Engineer: The target is the E2 component of 2-oxoglutarate dehydrogenase (dihydrolipoamide succinyltransferase) from Actinomycetes, possibly a single domain of it: MFEVRMPQLGETVSTGTVNVWLKSVGEAVRADEPLLEIGTDKVDTEIEAQADGTLLEIRVGEGEEVPVGTVLAVIG

The starting design is a nanobody: QVQLVESGGGLVQAGGSLRLSCAASGFTREIGAMHWYRQAPGKEREWVAAIIVANGETHYADSVKGRFTISRDNAKNTVYLQMNSLKPEDTAVYYCNVAVRKGPHGSDTYWGQGTQVTVSS

Co-folded model of the target and the binder:
Amino acid sequence: MFEVRMPQLGETVSTGTVNVWLKSVGEAVRADEPLLEIGTDKVDTEIEAQADGTLLEIRVGEGEEVPVGTVLAVIG
Amino acid sequence: QVQLVESGGGLVQAGGSLRLSCAASGFTREIGAMHWYRQAPGKEREWVAAIIVANGETHYADSVKGRFTISRDNAKNTVYLQMNSLKPEDTAVYYCNVAVRKGPHGSDTYWGQGTQVTVSS
């Protein structure tokens, strides 16, 4: 099981927003494949999957702002 | 109208078994996965098991592997959790969760109301 977490996008940034999911629950996921886009008020960043598997769960929906370190999704 | 209705919870002695059911109705979009979660008093909700609709793959949290079995009745959109060899630490409210496709990518999720499972020592 691999937990996908909100990364720190800058030294003073403590939160980020999930802009869009690029995969759906139940889809196969490969490492280095685009998984979601996150953003701050300055920049949007595409986050790639870090593990192979199946997207089991999305915990943070599009438009939600969450702290750095929050689990966004689970790959299994 | 989407509905998720859990049933099958109750009080059971340690070592016993229970079978939970979750009847899903009113879904018009493709269901990607069905899940069970649980939340014990004073703890965060934790994922227990998932079944992937397209291919029937099942996945389990380490704490329940070998004891719990998730299954699905394709004709009824009903998901089950067979819980064997129950322990007091399995005491929790158990929630059904269904994830559906949202547009070309992404998912929406729906939660049931929960059913209480209490395991006495």

How does it sit?

Analyst: None of these binders has been made or tested, so structures and binding effects alike are predictions. Numbering runs sequentially along each chain, not by an antibody scheme.

The binder's CDR3 loop lies along target Leu22 to Val25, and its Lys102 forms a salt bridge with target Glu62. CDR2 covers target Gly26, Thr54 and Leu56, while His35 in CDR1 hydrogen-bonds to that leucine's backbone. From the framework, Tyr37 hydrogen-bonds to target Glu57, and Trp47 rests on target Met1 and Leu56.

Engineer: If a candidate with E57V in the binder were built, would it beat the starting design?

Analyst: Probably not; it is predicted to fall short. The binder's own Glu57, in CDR2, hydrogen-bonds to target Thr54. Valine's side chain cannot do that, and the candidate has no reliable pose.

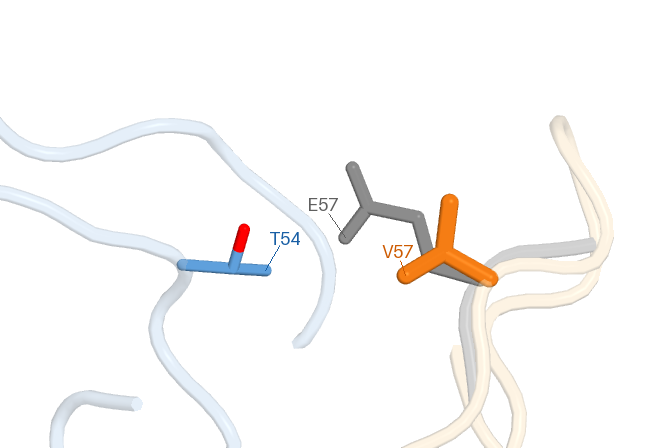
E57V overlaid on the earlier pose near target Thr54, with the old side chain gray, the new one orange and target residues blue. In every panel, a dashed line is a polar contact in that particular model; some don't hold up in repeat predictions, and the text doesn't count them.

Engineer: How does predicted affinity change with R101K?

Analyst: It falls. Arg101 in CDR3 hydrogen-bonds to target Ser24. Lysine keeps the charge but is shorter and may miss that bond, though its placement is uncertain.

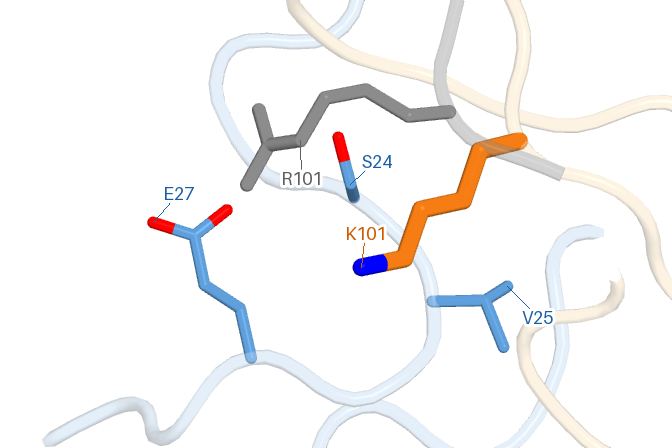
R101K with target Ser24, Val25 and Glu27.

Engineer: Does H105N hurt binding?

Analyst: Yes, it is predicted to. His105 in CDR3 rests against target Leu22 and hydrogen-bonds to its backbone. No dependable pose emerges with asparagine, which may be a poor substitute for the ring's shape and bonding geometry.

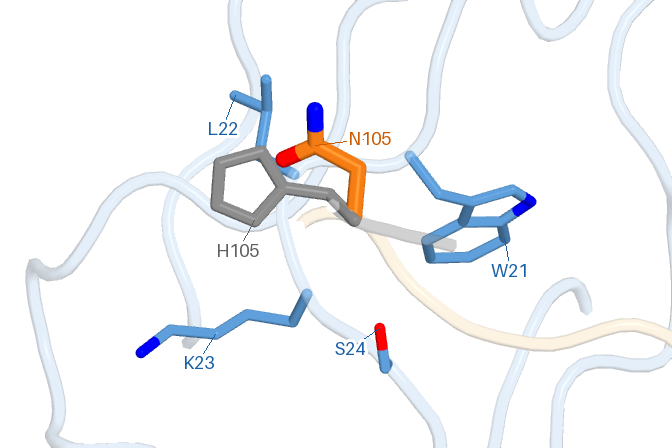
H105N overlaid on the earlier pose, with target Trp21 to Ser24.

Engineer: Does the E57I candidate lose affinity?

Analyst: Yes, a loss is predicted, and the pose is uncertain. Isoleucine offers more hydrophobic surface than valine but cannot hydrogen-bond to target Thr54 either, suggesting that the polar contact matters.

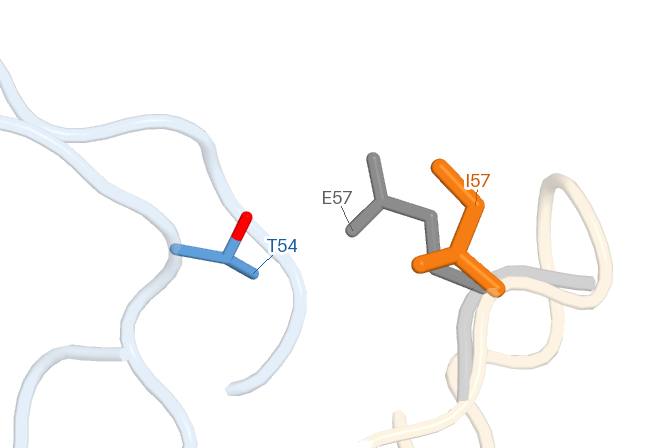
E57I overlaid on the earlier pose, with target Thr54.

Engineer: What would you expect R101Y to do to binding, if anything?

Analyst: I expect it to weaken binding. Tyrosine can hydrogen-bond, but its rigid ring may not meet target Ser24 as arginine does. Without a trustworthy pose, that remains a guess.

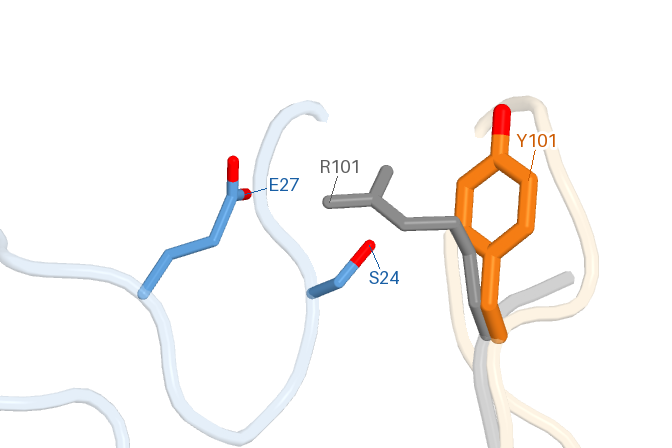
R101Y overlaid on the earlier pose, with target Ser24 and Glu27.

Engineer: Would an A99Q candidate outdo the starting design?

Analyst: Most likely, yes. It is predicted to bind better and becomes the working design. Ala99 in CDR3 touches only target Val25. Glutamine keeps that contact, reaches target Glu57 and hydrogen-bonds to the backbone of target Ile58, plausibly anchoring the loop to that strand.

Elsewhere, binder Tyr37 gains a hydrogen bond to target Arg59, binder Pro104 gains a backbone bond to target Ser24, and binder His105 meets target Trp21. Binder Arg101, His105 and Gly106 give up their bonds to target Ser24, Leu22 and Lys23, respectively.

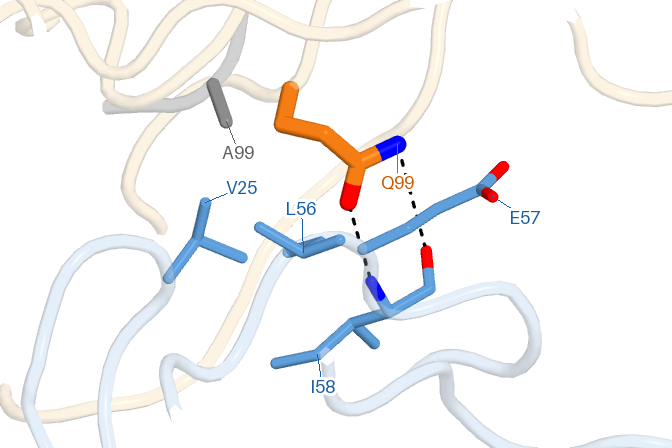
A99Q with target Val25, Leu56, Glu57 and Ile58.

Engineer: Describe the change in predicted affinity with G106R.

Analyst: It falls sharply. Gly106 in CDR3 only grazes target Trp21, Ile58 and Glu62. Arginine could in principle pair with that glutamate, but no convincing pose appears; it may be too long for the space.

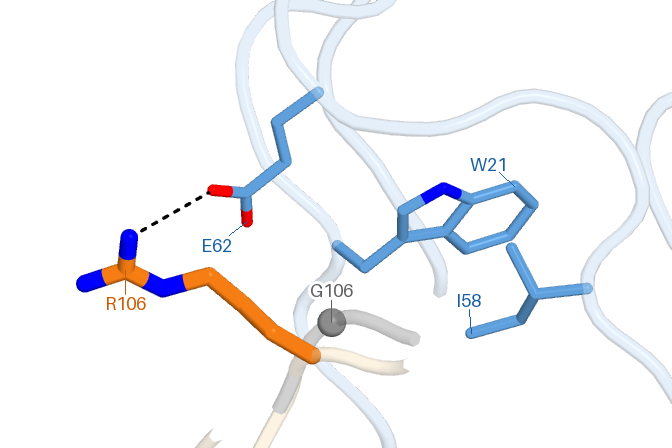
G106R with target Trp21, Ile58 and Glu62.

Engineer: Does I52T harm binding?

Analyst: Yes, predicted binding suffers. Ile52 in CDR2 lies against target Gly26, Thr54 and Leu56. Threonine is smaller and more polar, so it may cover this patch less well, though the pose is unresolved.

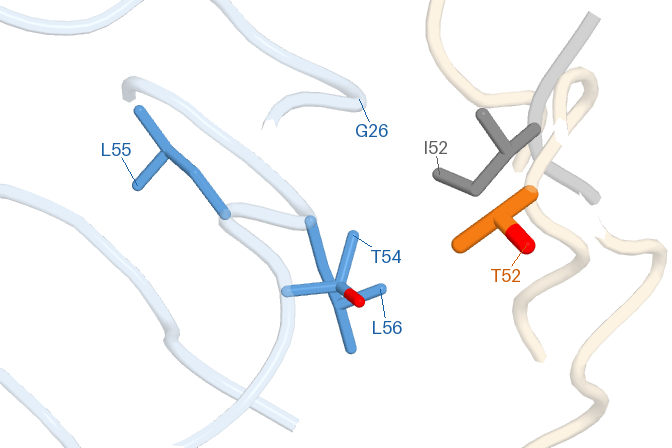
I52T with target Gly26 and Thr54 to Leu56.

Engineer: Does I52Y cost affinity?

Analyst: Yes, the predicted loss is large. The candidate cannot be placed with confidence, but an aromatic ring may be too bulky where isoleucine fits against target Gly26 and Thr54.

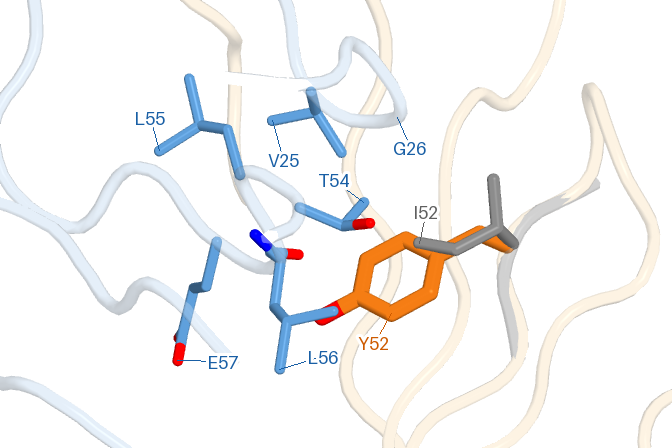
I52Y overlaid on the earlier pose, with target Val25, Gly26 and Thr54 to Glu57.

Engineer: What effect, if any, would you expect from G32L?

Analyst: Stronger predicted binding, so the mutation joins the working design. Gly32 in CDR1 hardly reaches target Val25, whereas leucine settles against it, probably burying more of that hydrophobic side chain.

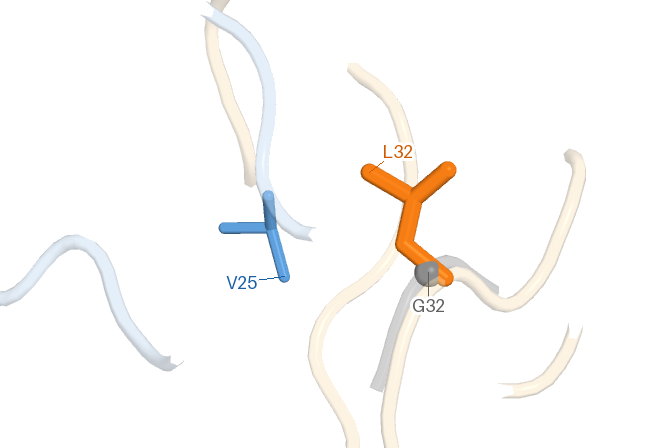
G32L with target Val25.

Engineer: If built, would a G106D candidate beat the working design?

Analyst: Most likely, yes, by the predictions, and it is carried forward. Where glycine made only glancing contact, aspartate lies against target Gly61 and Glu62 and hydrogen-bonds to the latter's backbone. Binder Trp47 also regains contact with target Leu56. These gains apparently outweigh placing a negative charge near target Glu62.

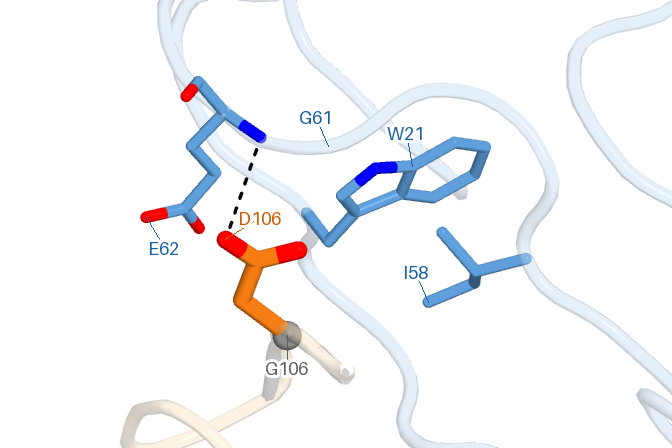
G106D with target Trp21, Ile58, Gly61 and Glu62.

Engineer: What happens to predicted affinity with S107T?

Analyst: It holds steady, so the working design keeps serine. Ser107 in CDR3 now just brushes target Val25 and Ile58. Threonine, with its extra methyl, sits more snugly against both, but the added contact brings no clear benefit.

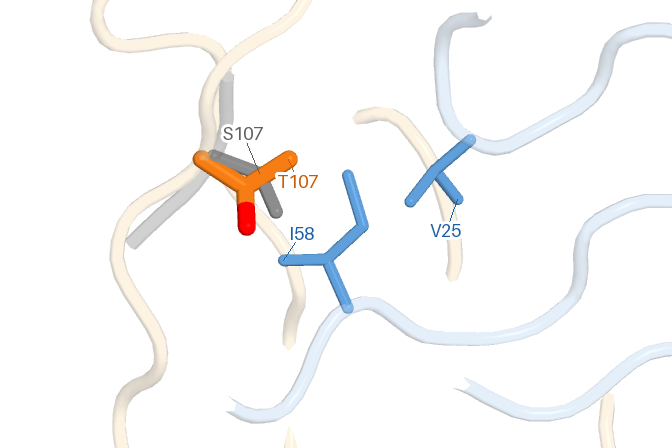
S107T with target Val25 and Ile58.

Engineer: Does E57R hurt binding?

Analyst: Yes, it is predicted to hurt badly, and no reliable pose remains. Arginine reverses the charge and replaces a hydrogen-bond acceptor with a longer donor. Together with valine and isoleucine, it suggests that glutamate particularly suits target Thr54.

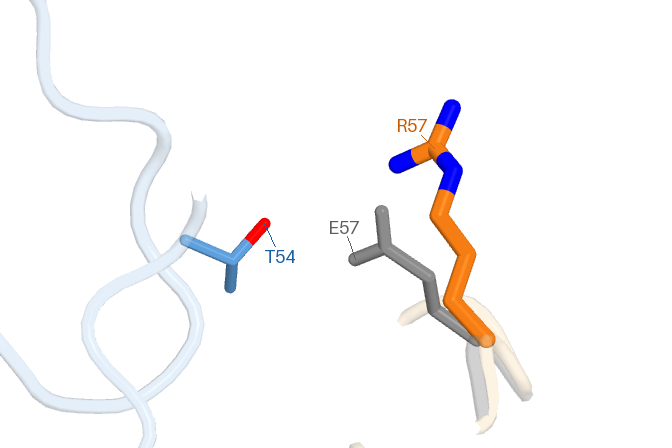
E57R overlaid on the earlier pose, with target Thr54.

Engineer: Does the Q99R candidate lose affinity?

Analyst: Yes, a great deal of predicted affinity. Binder Gln99 fits against target Val25 and Glu57 and bonds to the backbone of target Ile58. Arginine may be too large to keep that arrangement despite the nearby acid, though its pose is uncertain.

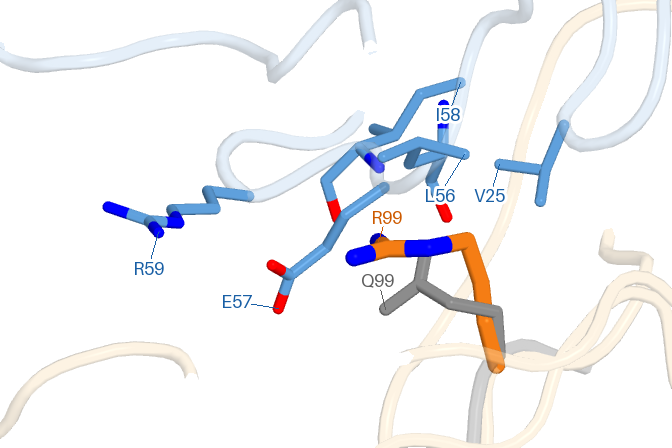
Q99R overlaid on the earlier pose, with target Val25 and Leu56 to Arg59.

Engineer: What would you expect I52V to do to binding strength?

Analyst: Probably nothing; the predictions are about level, and isoleucine stays. Valine keeps the contact with target Gly26 but loses Thr54. Binder His59 picks up target Gly76, while binder Trp47 leaves target Leu56. A slightly smaller side chain seems acceptable if it stays hydrophobic.

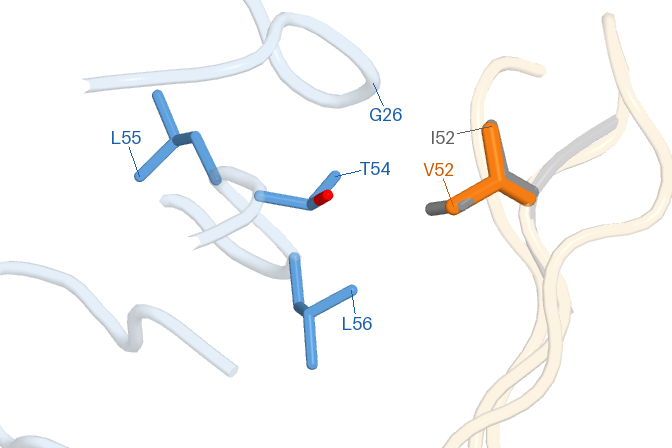
I52V with target Gly26 and Thr54 to Leu56.

Engineer: Would an L32F candidate bind better than the working design?

Analyst: Probably not; it is predicted to fall far short. Leucine rests on target Val25, but phenylalanine finds no stable contact and the binder shifts. Binder Tyr37 and Asn97 lose their hydrogen bonds to target Arg59 and Glu57, respectively, and binder Trp47 comes off target Leu56. The ring may not fit the earlier arrangement.

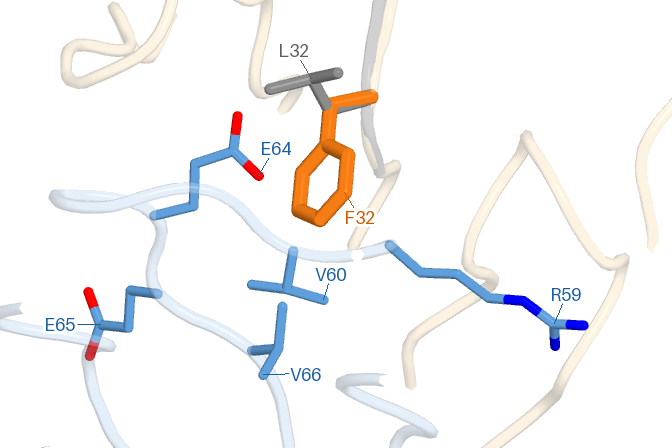
L32F with the old binder overlaid on the new pose, showing target Arg59, Val60 and Glu64 to Val66.

Engineer: How does predicted affinity respond to D106N?

Analyst: It stays about the same, so aspartate remains. Asparagine still touches target Glu62 and bonds to its backbone, shedding the charge repulsion but also the contact with target Gly61. Size and hydrogen bonding seem to matter more here than the negative charge.

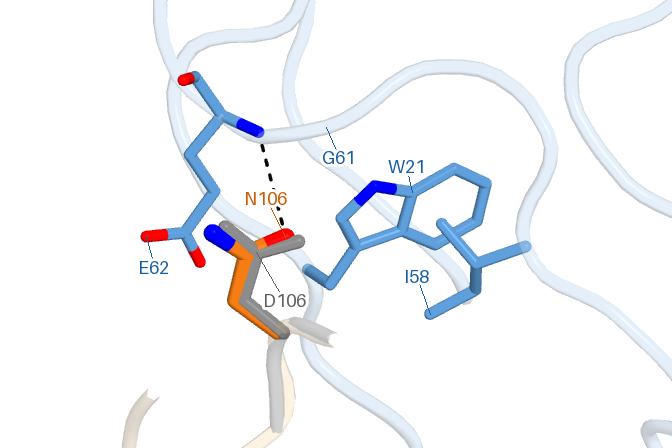
D106N with target Trp21, Ile58, Gly61 and Glu62.

Engineer: Does H105I impair binding?

Analyst: Yes, predicted binding is much weaker. Binder His105 lies over target Trp21, Leu22 and Lys23 and hydrogen-bonds to target Ser24. Isoleucine covers the same stretch and bonds to that serine through its backbone, while binder Pro104 loses its own bond there. These modest changes do not fully explain so large a drop.

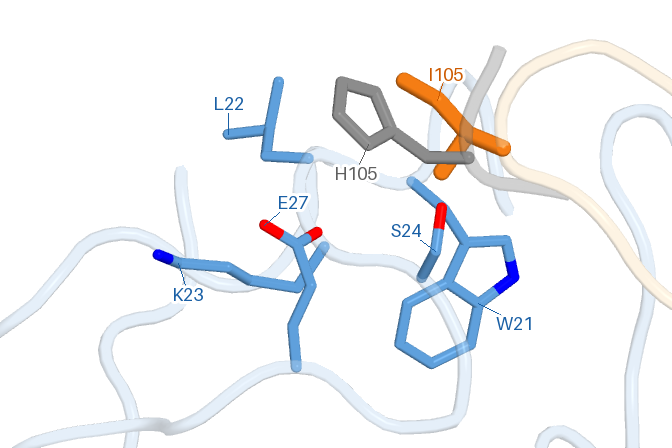
H105I with target Trp21 to Ser24 and Glu27.

Engineer: Which design is best overall?

Analyst: The one carrying A99Q, G32L and G106D, which has a confidently modelled interface and is predicted to bind far better than the start: QVQLVESGGGLVQAGGSLRLSCAASGFTREILAMHWYRQAPGKEREWVAAIIVANGETHYADSVKGRFTISRDNAKNTVYLQMNSLKPEDTAVYYCNVQVRKGPHDSDTYWGQGTQVTVSS

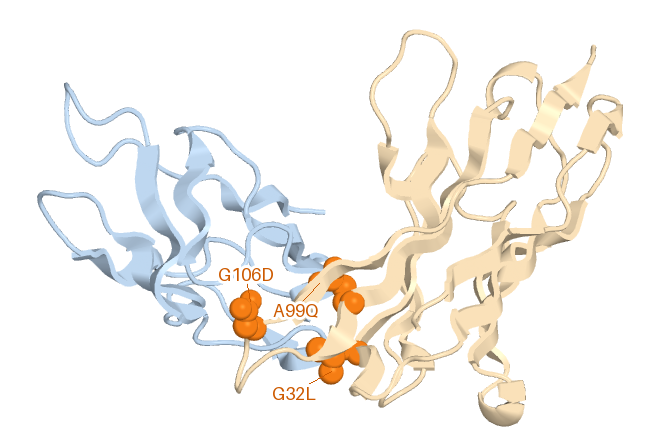
The final complex, with the target pale blue, the binder pale orange and side chains that differ from the start as orange spheres.

Engineer: What does this target want from a binder?

Analyst: The predictions favor polar side chains that reach the target's backbone: binder His35 to target Leu56, Gln99 to target Ile58, and aspartate or asparagine at binder position 106 to target Glu62. Binder Thr109 also bonds to the backbone of target Ile58, while binder Tyr37 and Asn97 engage target Glu57. Of these positions, only 99 and 106 are probed by mutation.

They also favor aliphatic side chains of moderate size, with leucine at binder position 32 against target Val25, and isoleucine or valine at 52 over target Gly26. The binder does best keeping Glu57 opposite target Thr54 and His105 along target Trp21 to Ser24. Its Arg101 is preferred to lysine or tyrosine, at least in the starting design.

They disfavor aromatic rings at binder positions 32 and 52, threonine at 52, hydrophobic replacements at 57, and arginine at 57, 99 or 106. A nearby target glutamate is not reason enough to add a positive charge, since fit and hydrogen-bond geometry appear to count for more on this surface.